The target is the thioredoxin domain of the thiol:disulfide interchange protein DsbE from Xylella fastidiosa, and the binder is a nanobody. Everything below, structures and outcomes alike, is computed: none of these proteins was made or tested, so every effect on binding is a prediction. Residues are numbered sequentially along each chain as shown.

Target sequence: ALLGKPAPNFSLPLLHDPSLQISNTDLAGAPYLLHVWGSWCAACATEQPVLTHFALSKRVRVIGYNWKDRREDALQWLEQLGNPYLAVVSDPEGKTAMDWGVTAAPTTFLIDGRGIVRWHHKGALNQQIIEHKLLPILA

Starting nanobody, the first running best: QVQLQESGGGLVQPGGSLRLSCAASGTTIRRSLLGWYRQAPGKERELVASINPYGKIWYAESVEGRFTISRDNVKNTLYLQMNSLKPEDTAMYYCRDIVRSSWGQGTQVTVSS

Modelled complex:
């Protein structure tokens, strides 16, 4: 129910440096994907090659949202599987994700440069979803 | 307090090149997510390039292949190499340390015959 509305506010620590924070308003000025994941999430691991390949295309900034996860586990997961994200924010208790209506991982949102939710996808991305649903909105 | 100072703007003909610099003080940029933004008269400020601490880079489609973002952690300076400039690149260019919400004052780039 967030489609077409301003993204809910967040201000969360960076996974790789918790002394630094980033907010949704800091990300304004160009579109971005917000990709909700966790190291405990089997579907996220399966999705990883598709997401990584898409991130390398640089069609859109991909921002990781590490949800309900331990920092050490999340860092190890990214080291082992690869890190497709420009930045990763951390929400270990999942409290902020409630404002986004997140109930499962993986979940992906597309936010435009003015902070408006343009697309929401529950479940793993695949090449067909990217090509037929996501890319037309980016064009 | 983080302070950012842009330089390197100017007047250039279409097809020309400029290299913008953004000198940072008050903190190291080594661990920051950094960006170059631009704002043309009457338009919203847009992000044109960003770089994270690990060297992962993103460019807006309008500048992809023509602009190169880089940083020098020793000099604490962010750069934007701008090649094949077009009149539509005319704008005030700003650097930003995104994770510290810090902006520079801007440097004007004008592309005109």
């Amino acid at each position: 129910a967030l489609l077409g509305k301003p993204a809910p506010n967040f201000s969360l620590p960076l996974l790789h440096d918790p002394s630094l924070q980033i907010s949704n308003t800091d990300l304004a000025g160009a579109p971005y994907l917000l990709h909700v994941w966790g190291s405990w999430c089997a579907a996220c691991a399966t999705e990883q090659p598709v997401l990584t390949h898409f991130a390398l295309s640089k069609r859109v900034r991909v921002i990781g949202y590490n949800w309900k996860d331990r920092r050490e586990d999340a860092l190890q997961w990214l080291e082992q599987l690869g890190n497709p994200y420009l930045a990763v924010v951390s929400d270990p208790e999942g409290k902020t994700a409630m404002d986004w209506g997140v109930t499962a991982a993986p979940t992906t949102f597309l936010i435009d440069g003015r902070g408006i939710v343009r697309w929401h996808h529950k479940g793993a991305l695949n090449q067909q979803i990217i090509e037929h649903k996501l890319l037309p909105i980016l064009a | 307090q983080v302070q950012l100072q842009e330089s390197g703007g100017g007047l250039v003909q279409p097809g020309g090149s400029l290299r913008l610099s953004c000198a940072a003080s008050g903190t190291t940029i080594r661990r920051s997510l950094l960006g170059w933004y631009r704002q043309a008269p009457g338009k919203e400020r847009e992000l044109v390039a960003s770089i994270n601490p690990y060297g992962k880079i993103w460019y807006a489609e309008s500048v992809e292949g023509r602009f190169t973002i880089s940083r020098d952690n020793v000099k604490n300076t962010l750069y934007l190499q701008m090649n094949s400039l077009k009149p539509e690149d005319t704008a005030m260019y700003y650097c930003r340390d995104i994770v510290r919400s810090s902006w520079g004052q801007g440097t004007q780039v004008t592309v005109s015959s």

## Candidate 1: W58Q

The substitution W58Q, in CDR2 of the binder, is predicted to bind much worse, so the starting design remains the running best. W58 lies against A30, V60 and R61 of the target. Q58 has no reliably modelled position there, and those contacts go with it. A likely reason is that glutamine is smaller and polar, and cannot replace the broad aromatic surface of tryptophan beside A30 and V60.

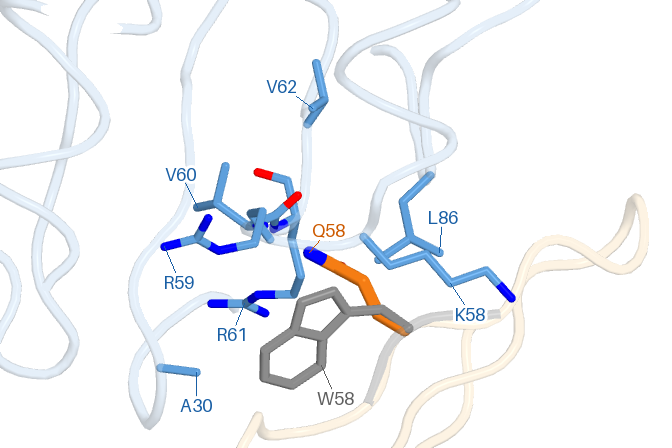
W58Q laid onto the earlier design's pose, with the old side chain in gray, the new one in orange and target residues A30, K58, R59, V60, R61, V62 and L86 in blue. Throughout, dashed lines are the polar contacts of just the one model drawn; the text counts only contacts that most of the models share.

## Candidate 2: S101T

In CDR3, S101T is expected to be a much weaker binder; the starting design stays in place. S101 hydrogen-bonds to the target's D26, and T101 has no dependable placement in the model. Threonine keeps the hydroxyl group and adds only a methyl, so it could in principle make the same kind of bond. The contacts show what is lost, but not why so small a change should cost so much.

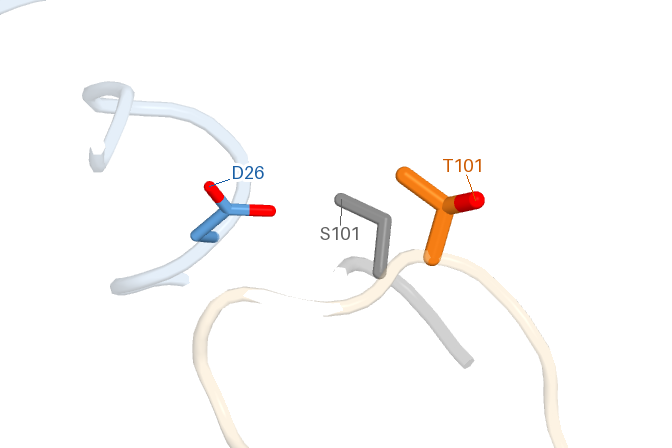
S101T, drawn with target residue D26.

## Candidate 3: R96Q

R96Q, also in CDR3, is predicted to bind far worse, and the running best does not change. R96 holds D26 of the target in two ways: a salt bridge, and a hydrogen bond from its side chain to the D26 backbone. With Q96, the model offers no trustworthy pose for the residue. Glutamine can hydrogen-bond but carries no charge, so the missing salt bridge probably accounts for much of the loss.

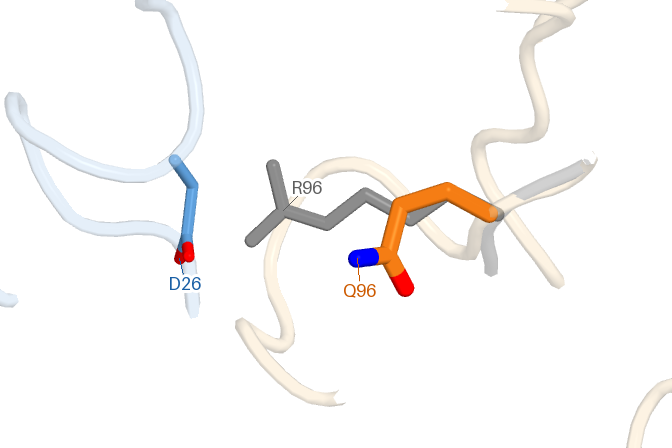
R96Q laid onto the earlier design's pose, with target residue D26.

## Candidate 4: W58L

Position 58 again, this time with leucine: W58L is expected to be a much weaker binder, and the starting design is kept. The contacts of W58 with A30, V60 and R61 have no reliable replacement from L58. Leucine is nonpolar, so greasiness alone does not seem to be enough here; the size and flat aromatic face of tryptophan appear to matter too.

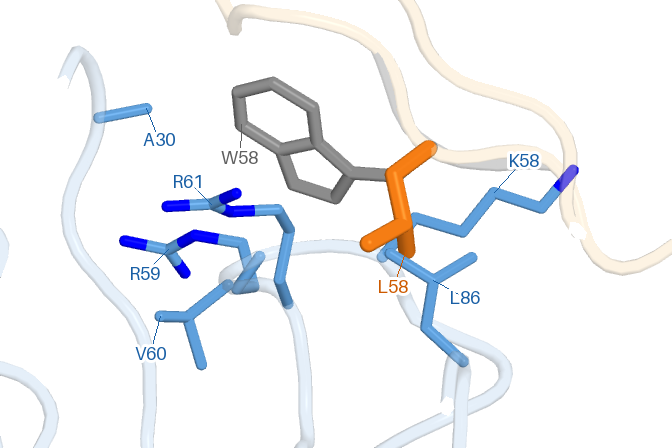
W58L laid onto the earlier design's pose, with target residues A30, K58, R59, V60, R61 and L86.

## Candidate 5: R31Y

R31Y, in CDR1, is predicted to bind much worse, leaving the running best as it was. R31 forms a salt bridge with D17 of the target. Y31 is not confidently placed, and a neutral tyrosine cannot form that salt bridge in any case. The lost charge pairing is the simplest inference for the drop.

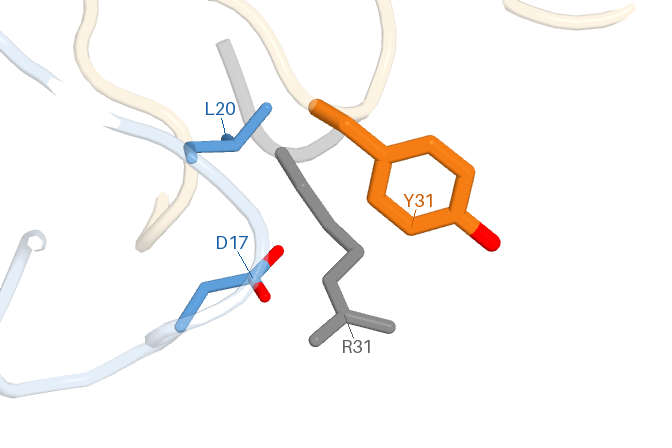
R31Y, with target residues D17 and L20.

## Candidate 6: K56L

K56L, in CDR2, is expected to be a stronger binder, and it becomes the new running best. K56 reaches the backbone of the target's N83 with a side-chain hydrogen bond and touches P84 and Y85. L56 gives up that bond and rests against L86 instead. The gain may come from matching a nonpolar side chain to a nonpolar neighbor, with no lysine charge to accommodate. All later candidates are built on designs that carry L56.

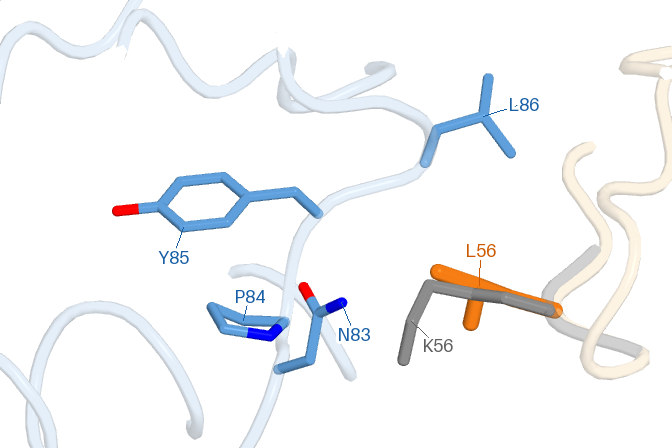
K56L, with target residues N83, P84, Y85 and L86.

## Candidate 7: R100P

Made on the design with L56, the CDR3 substitution R100P is predicted to bind far worse and is not carried forward. P100 still touches L20 of the target, just as R100 does. The losses are elsewhere: the R31 salt bridge with D17, the contact of I98 with D26 and the hydrogen bond from S101 to D26 all disappear. Proline restricts the backbone, which may disturb the loop around it.

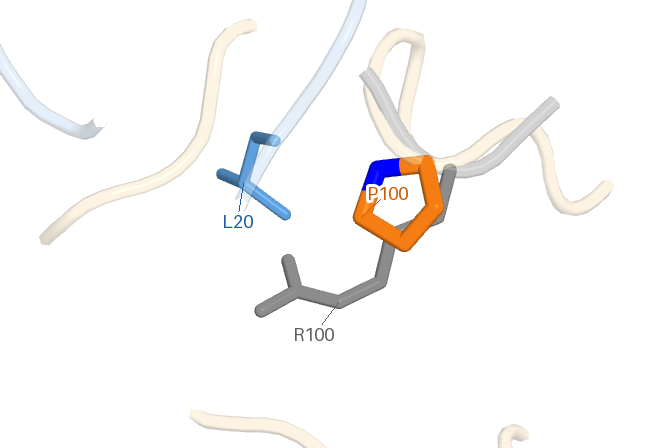
R100P, with target residue L20.

## Candidate 8: R96T

R96T is expected to be a much weaker binder, so the design with L56 continues as the running best. R96 again supplies both a salt bridge to D26 and a side-chain hydrogen bond to its backbone, whereas T96 has no well-defined pose. Threonine is short and uncharged. Like glutamine at this position, it cannot form the salt bridge, which supports the idea that the positive charge is important.

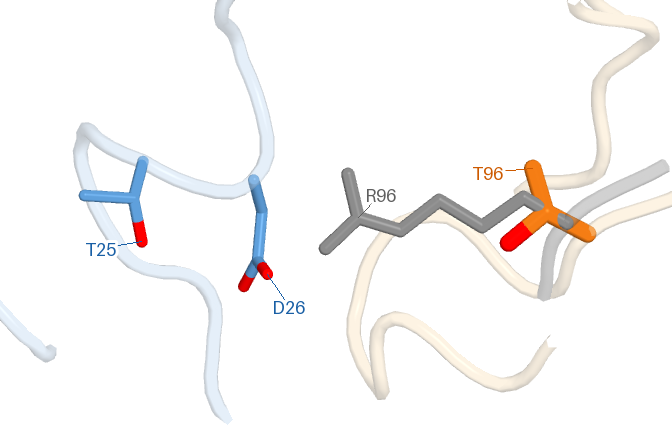
R96T, with target residues T25 and D26.

## Candidate 9: S101D

S101D is predicted to bind much worse, and the running best is unchanged. The hydrogen bond between S101 and the target's D26 is gone, and D101 has no settled position. Here the chemistry offers a plain suspect: aspartate places a negative charge near another negative charge, and the two should repel.

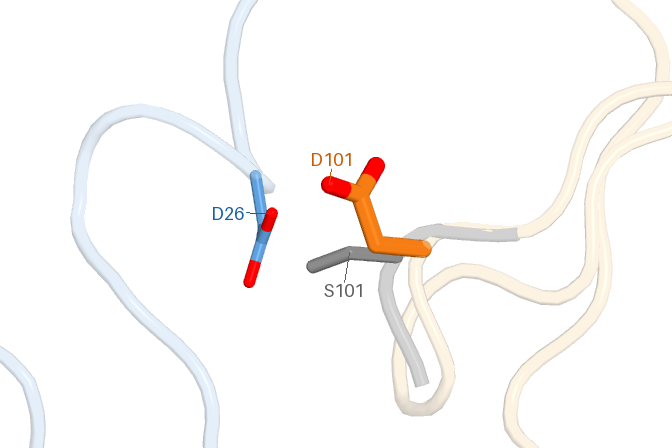
S101D, with target residue D26.

## Candidate 10: R100K

R100K is expected to bind far worse; the design with L56 stands. R100 lies against L20 of the target, while K100 makes only marginal contact with it. Both side chains are positively charged, so loss of charge cannot be the explanation. Lysine's slimmer end group may cover L20 less well, although that is a modest change to set against such a large predicted drop.

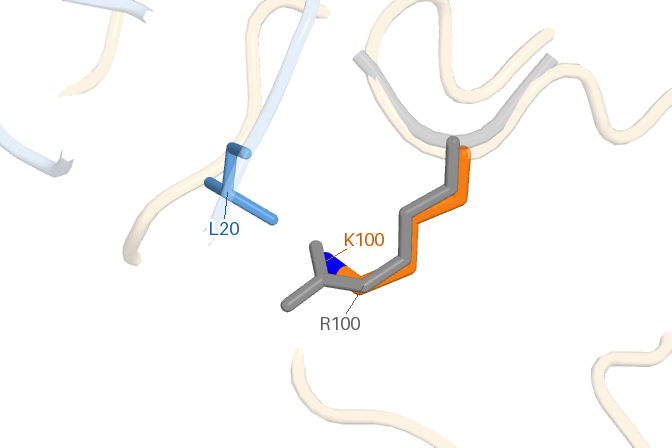
R100K, with target residue L20.

## Candidate 11: N52D

N52D, in CDR2, is predicted to be a much weaker binder and is set aside. N52 touches L86 of the target and uses its side chain to hydrogen-bond to that residue's backbone. D52 has no reliable pose, and neither contact is retained. Asparagine and aspartate are nearly the same size, so the likely culprit is the negative charge that replaces a neutral amide.

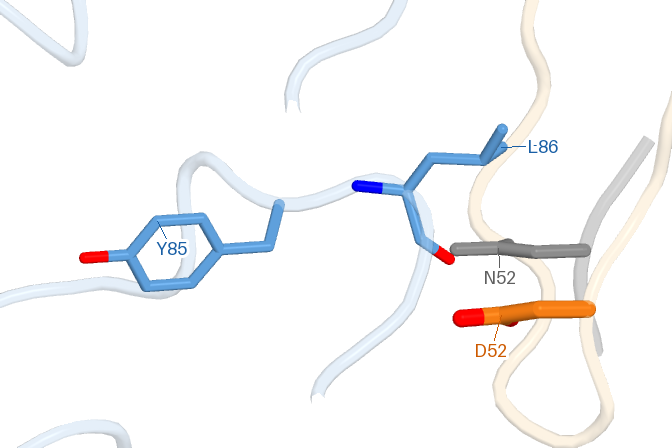
N52D, with target residues Y85 and L86.

## Candidate 12: I98V

I98V, in CDR3, is expected to bind much worse, and the running best remains the design with L56. The direct contacts do not explain this: I98 touches D26, and V98 touches both D26 and I22. What vanishes is nearby, namely the hydrogen bonds from R96 to the D26 backbone and from S101 to D26. Valine is one methylene smaller than isoleucine, and that lost bulk may let the neighboring residues shift.

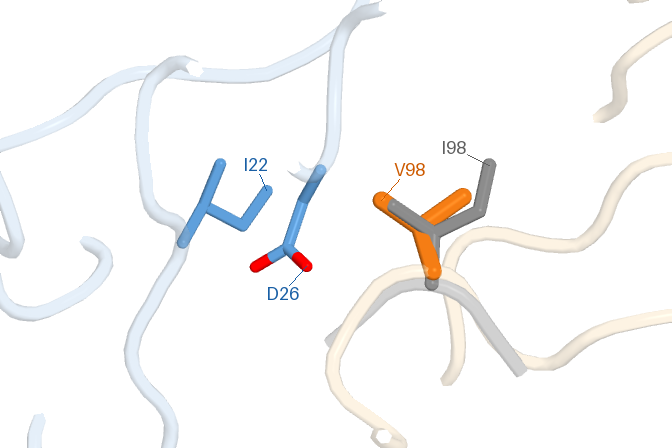
I98V, with target residues I22 and D26.

## Candidate 13: W58L

This is the same substitution as in candidate 4, now tried with L56 present. W58L is again predicted to bind far worse, and the running best keeps its tryptophan. The contacts with A30, V60 and R61 are lost once more, and L58 has no confident placement. The leucine at position 56 evidently does not compensate in the model, which fits the inference that position 58 needs a large aromatic side chain.

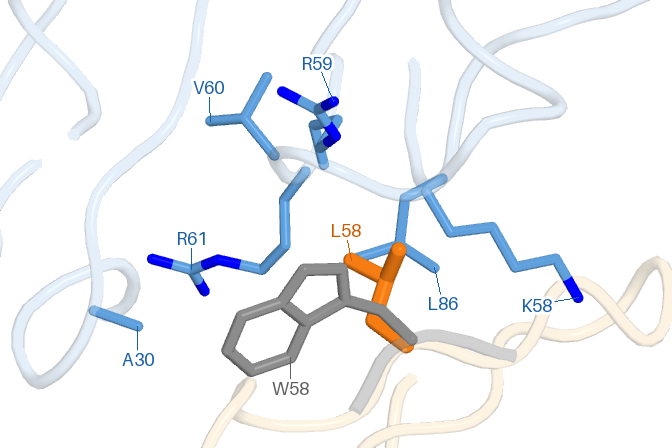
W58L laid onto the earlier design's pose, with target residues A30, K58, R59, V60, R61 and L86.

## Candidate 14: S101R

S101R is expected to be a stronger binder and becomes the new running best, joining L56. The hydrogen bond from S101 to D26 gives way to a salt bridge between R101 and D26, along with closer packing against that residue. Opposite charges attract, so arginine suits this acidic spot, just as aspartate at the same position would be expected to clash with it.

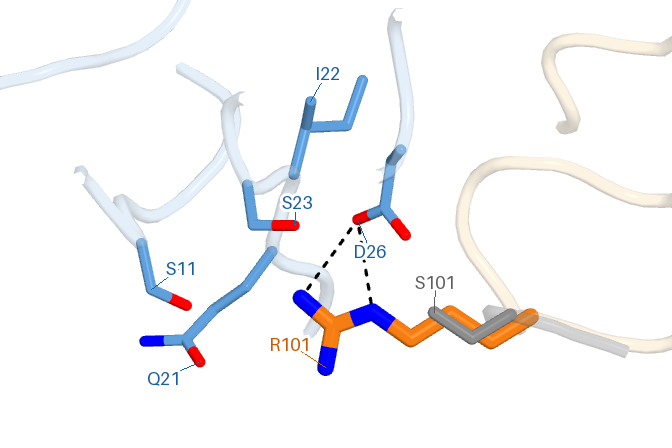
S101R, with target residues S11, Q21, I22, S23 and D26.

## Candidate 15: L33T

Tried on the design with L56 and R101, L33T in CDR1 is predicted to bind much worse and is not kept. L33 lies against L86 of the target; T33 has no dependable position and loses that contact. Threonine is smaller and more polar than leucine, so it is probably a poorer partner for a nonpolar residue.

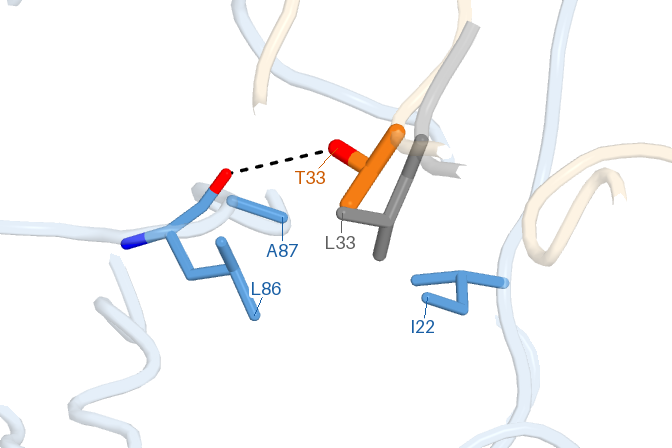
L33T, with target residues I22, L86 and A87.

## Candidate 16: N52I

N52I is expected to be a far weaker binder, and the design with L56 and R101 remains the running best. The side-chain hydrogen bond from N52 to the L86 backbone is lost, as is the packing on L86, and I52 is not reliably placed. Isoleucine could suit L86 itself, but its side chain cannot hydrogen-bond. Together with N52D, this suggests that the position needs a side chain both polar and neutral.

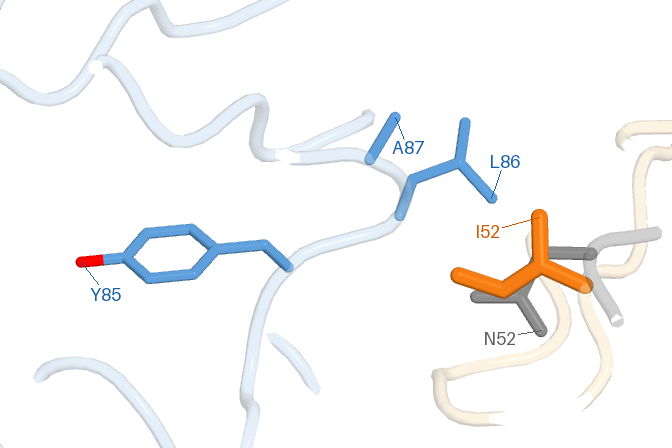
N52I, with target residues Y85, L86 and A87.

## Candidate 17: Y54G

Y54G, in CDR2, is predicted to bind about as well as the running best, which therefore stays as it was. Y54 touches H16 of the target, while G54, with no side chain, has no lasting contact. Losing an aromatic residue at almost no predicted cost suggests that the contact with H16 contributes little.

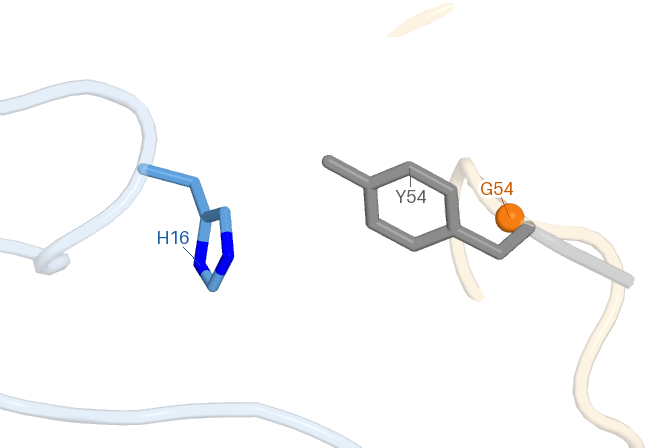
Y54G, with target residue H16.

## Candidate 18: V99S

V99S, in CDR3, is expected to be a stronger binder and replaces the running best. At first sight this is surprising: V99 touches L14, L20 and I22 of the target, whereas S99 keeps only L20. Two contacts appear elsewhere, however: a hydrogen bond from the backbone of I57 to K58, and one from R101 to S11. They may offset the lost packing, but the contacts do not establish how the serine brings them about.

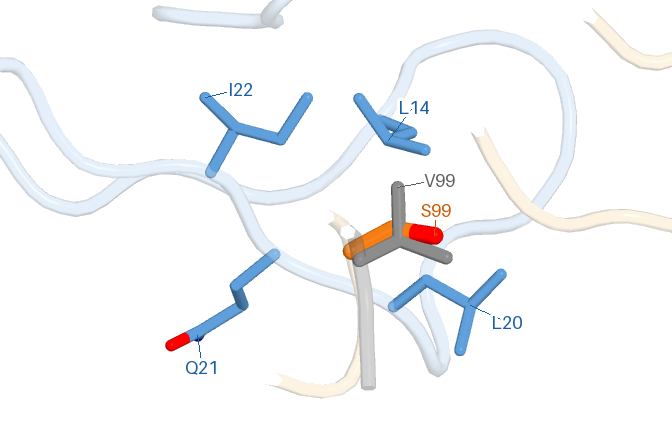
V99S, with target residues L14, L20, Q21 and I22.

## The final design

The overall best is the last running best, carrying K56L + S101R + V99S. It is predicted to bind far better than the starting nanobody, and its modelled interface is confident.

Final sequence: QVQLQESGGGLVQPGGSLRLSCAASGTTIRRSLLGWYRQAPGKERELVASINPYGLIWYAESVEGRFTISRDNVKNTLYLQMNSLKPEDTAMYYCRDISRRSWGQGTQVTVSS

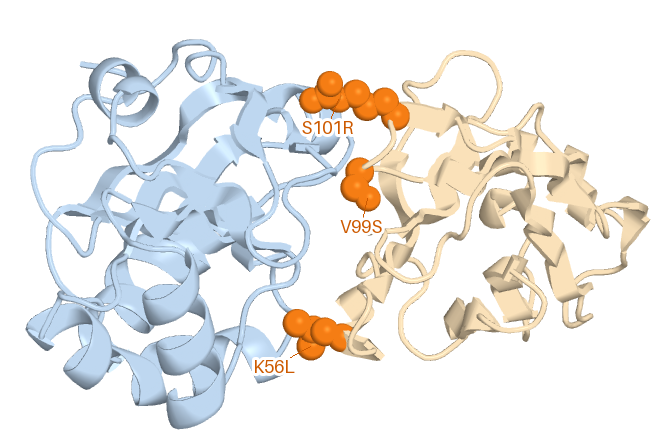
The whole final complex, with the target in pale blue, the binder in pale orange and the side chains that differ from the start as orange spheres.

## What this target wants from a binder

The predictions favor positive charge around the target's D26. Arginine at 96 holds it, and neither glutamine nor threonine serves in its place. Arginine at 101 adds a second salt bridge and is expected to improve on serine, while aspartate there should be avoided. Threonine at 101 also fares badly, for reasons the contacts leave open. At 31, arginine pairs with D17, and tyrosine, the only alternative tried, is much worse.

Around L86, the predictions favor nonpolar side chains at 33 and 56, with leucine preferred to threonine at 33 and to lysine at 56. Position 52 differs: asparagine bonds to the L86 backbone, and both a charged and a greasy replacement fail. Position 58, beside A30, V60 and R61, calls for tryptophan; glutamine fails, and leucine fails in both designs where it was tried.

The rest of CDR3 is less easily explained. Isoleucine at 98 and arginine at 100 are best left alone, since even valine and lysine, their close relatives, are predicted to be costly. Serine at 99 is favored over valine, a reminder that more nonpolar contact is not always better. Position 54 seems tolerant, at least of glycine. Finally, L47 and E44 also touch the target, at G29, A30 and R61 and at R114 respectively, but neither was varied, so their importance remains an open question.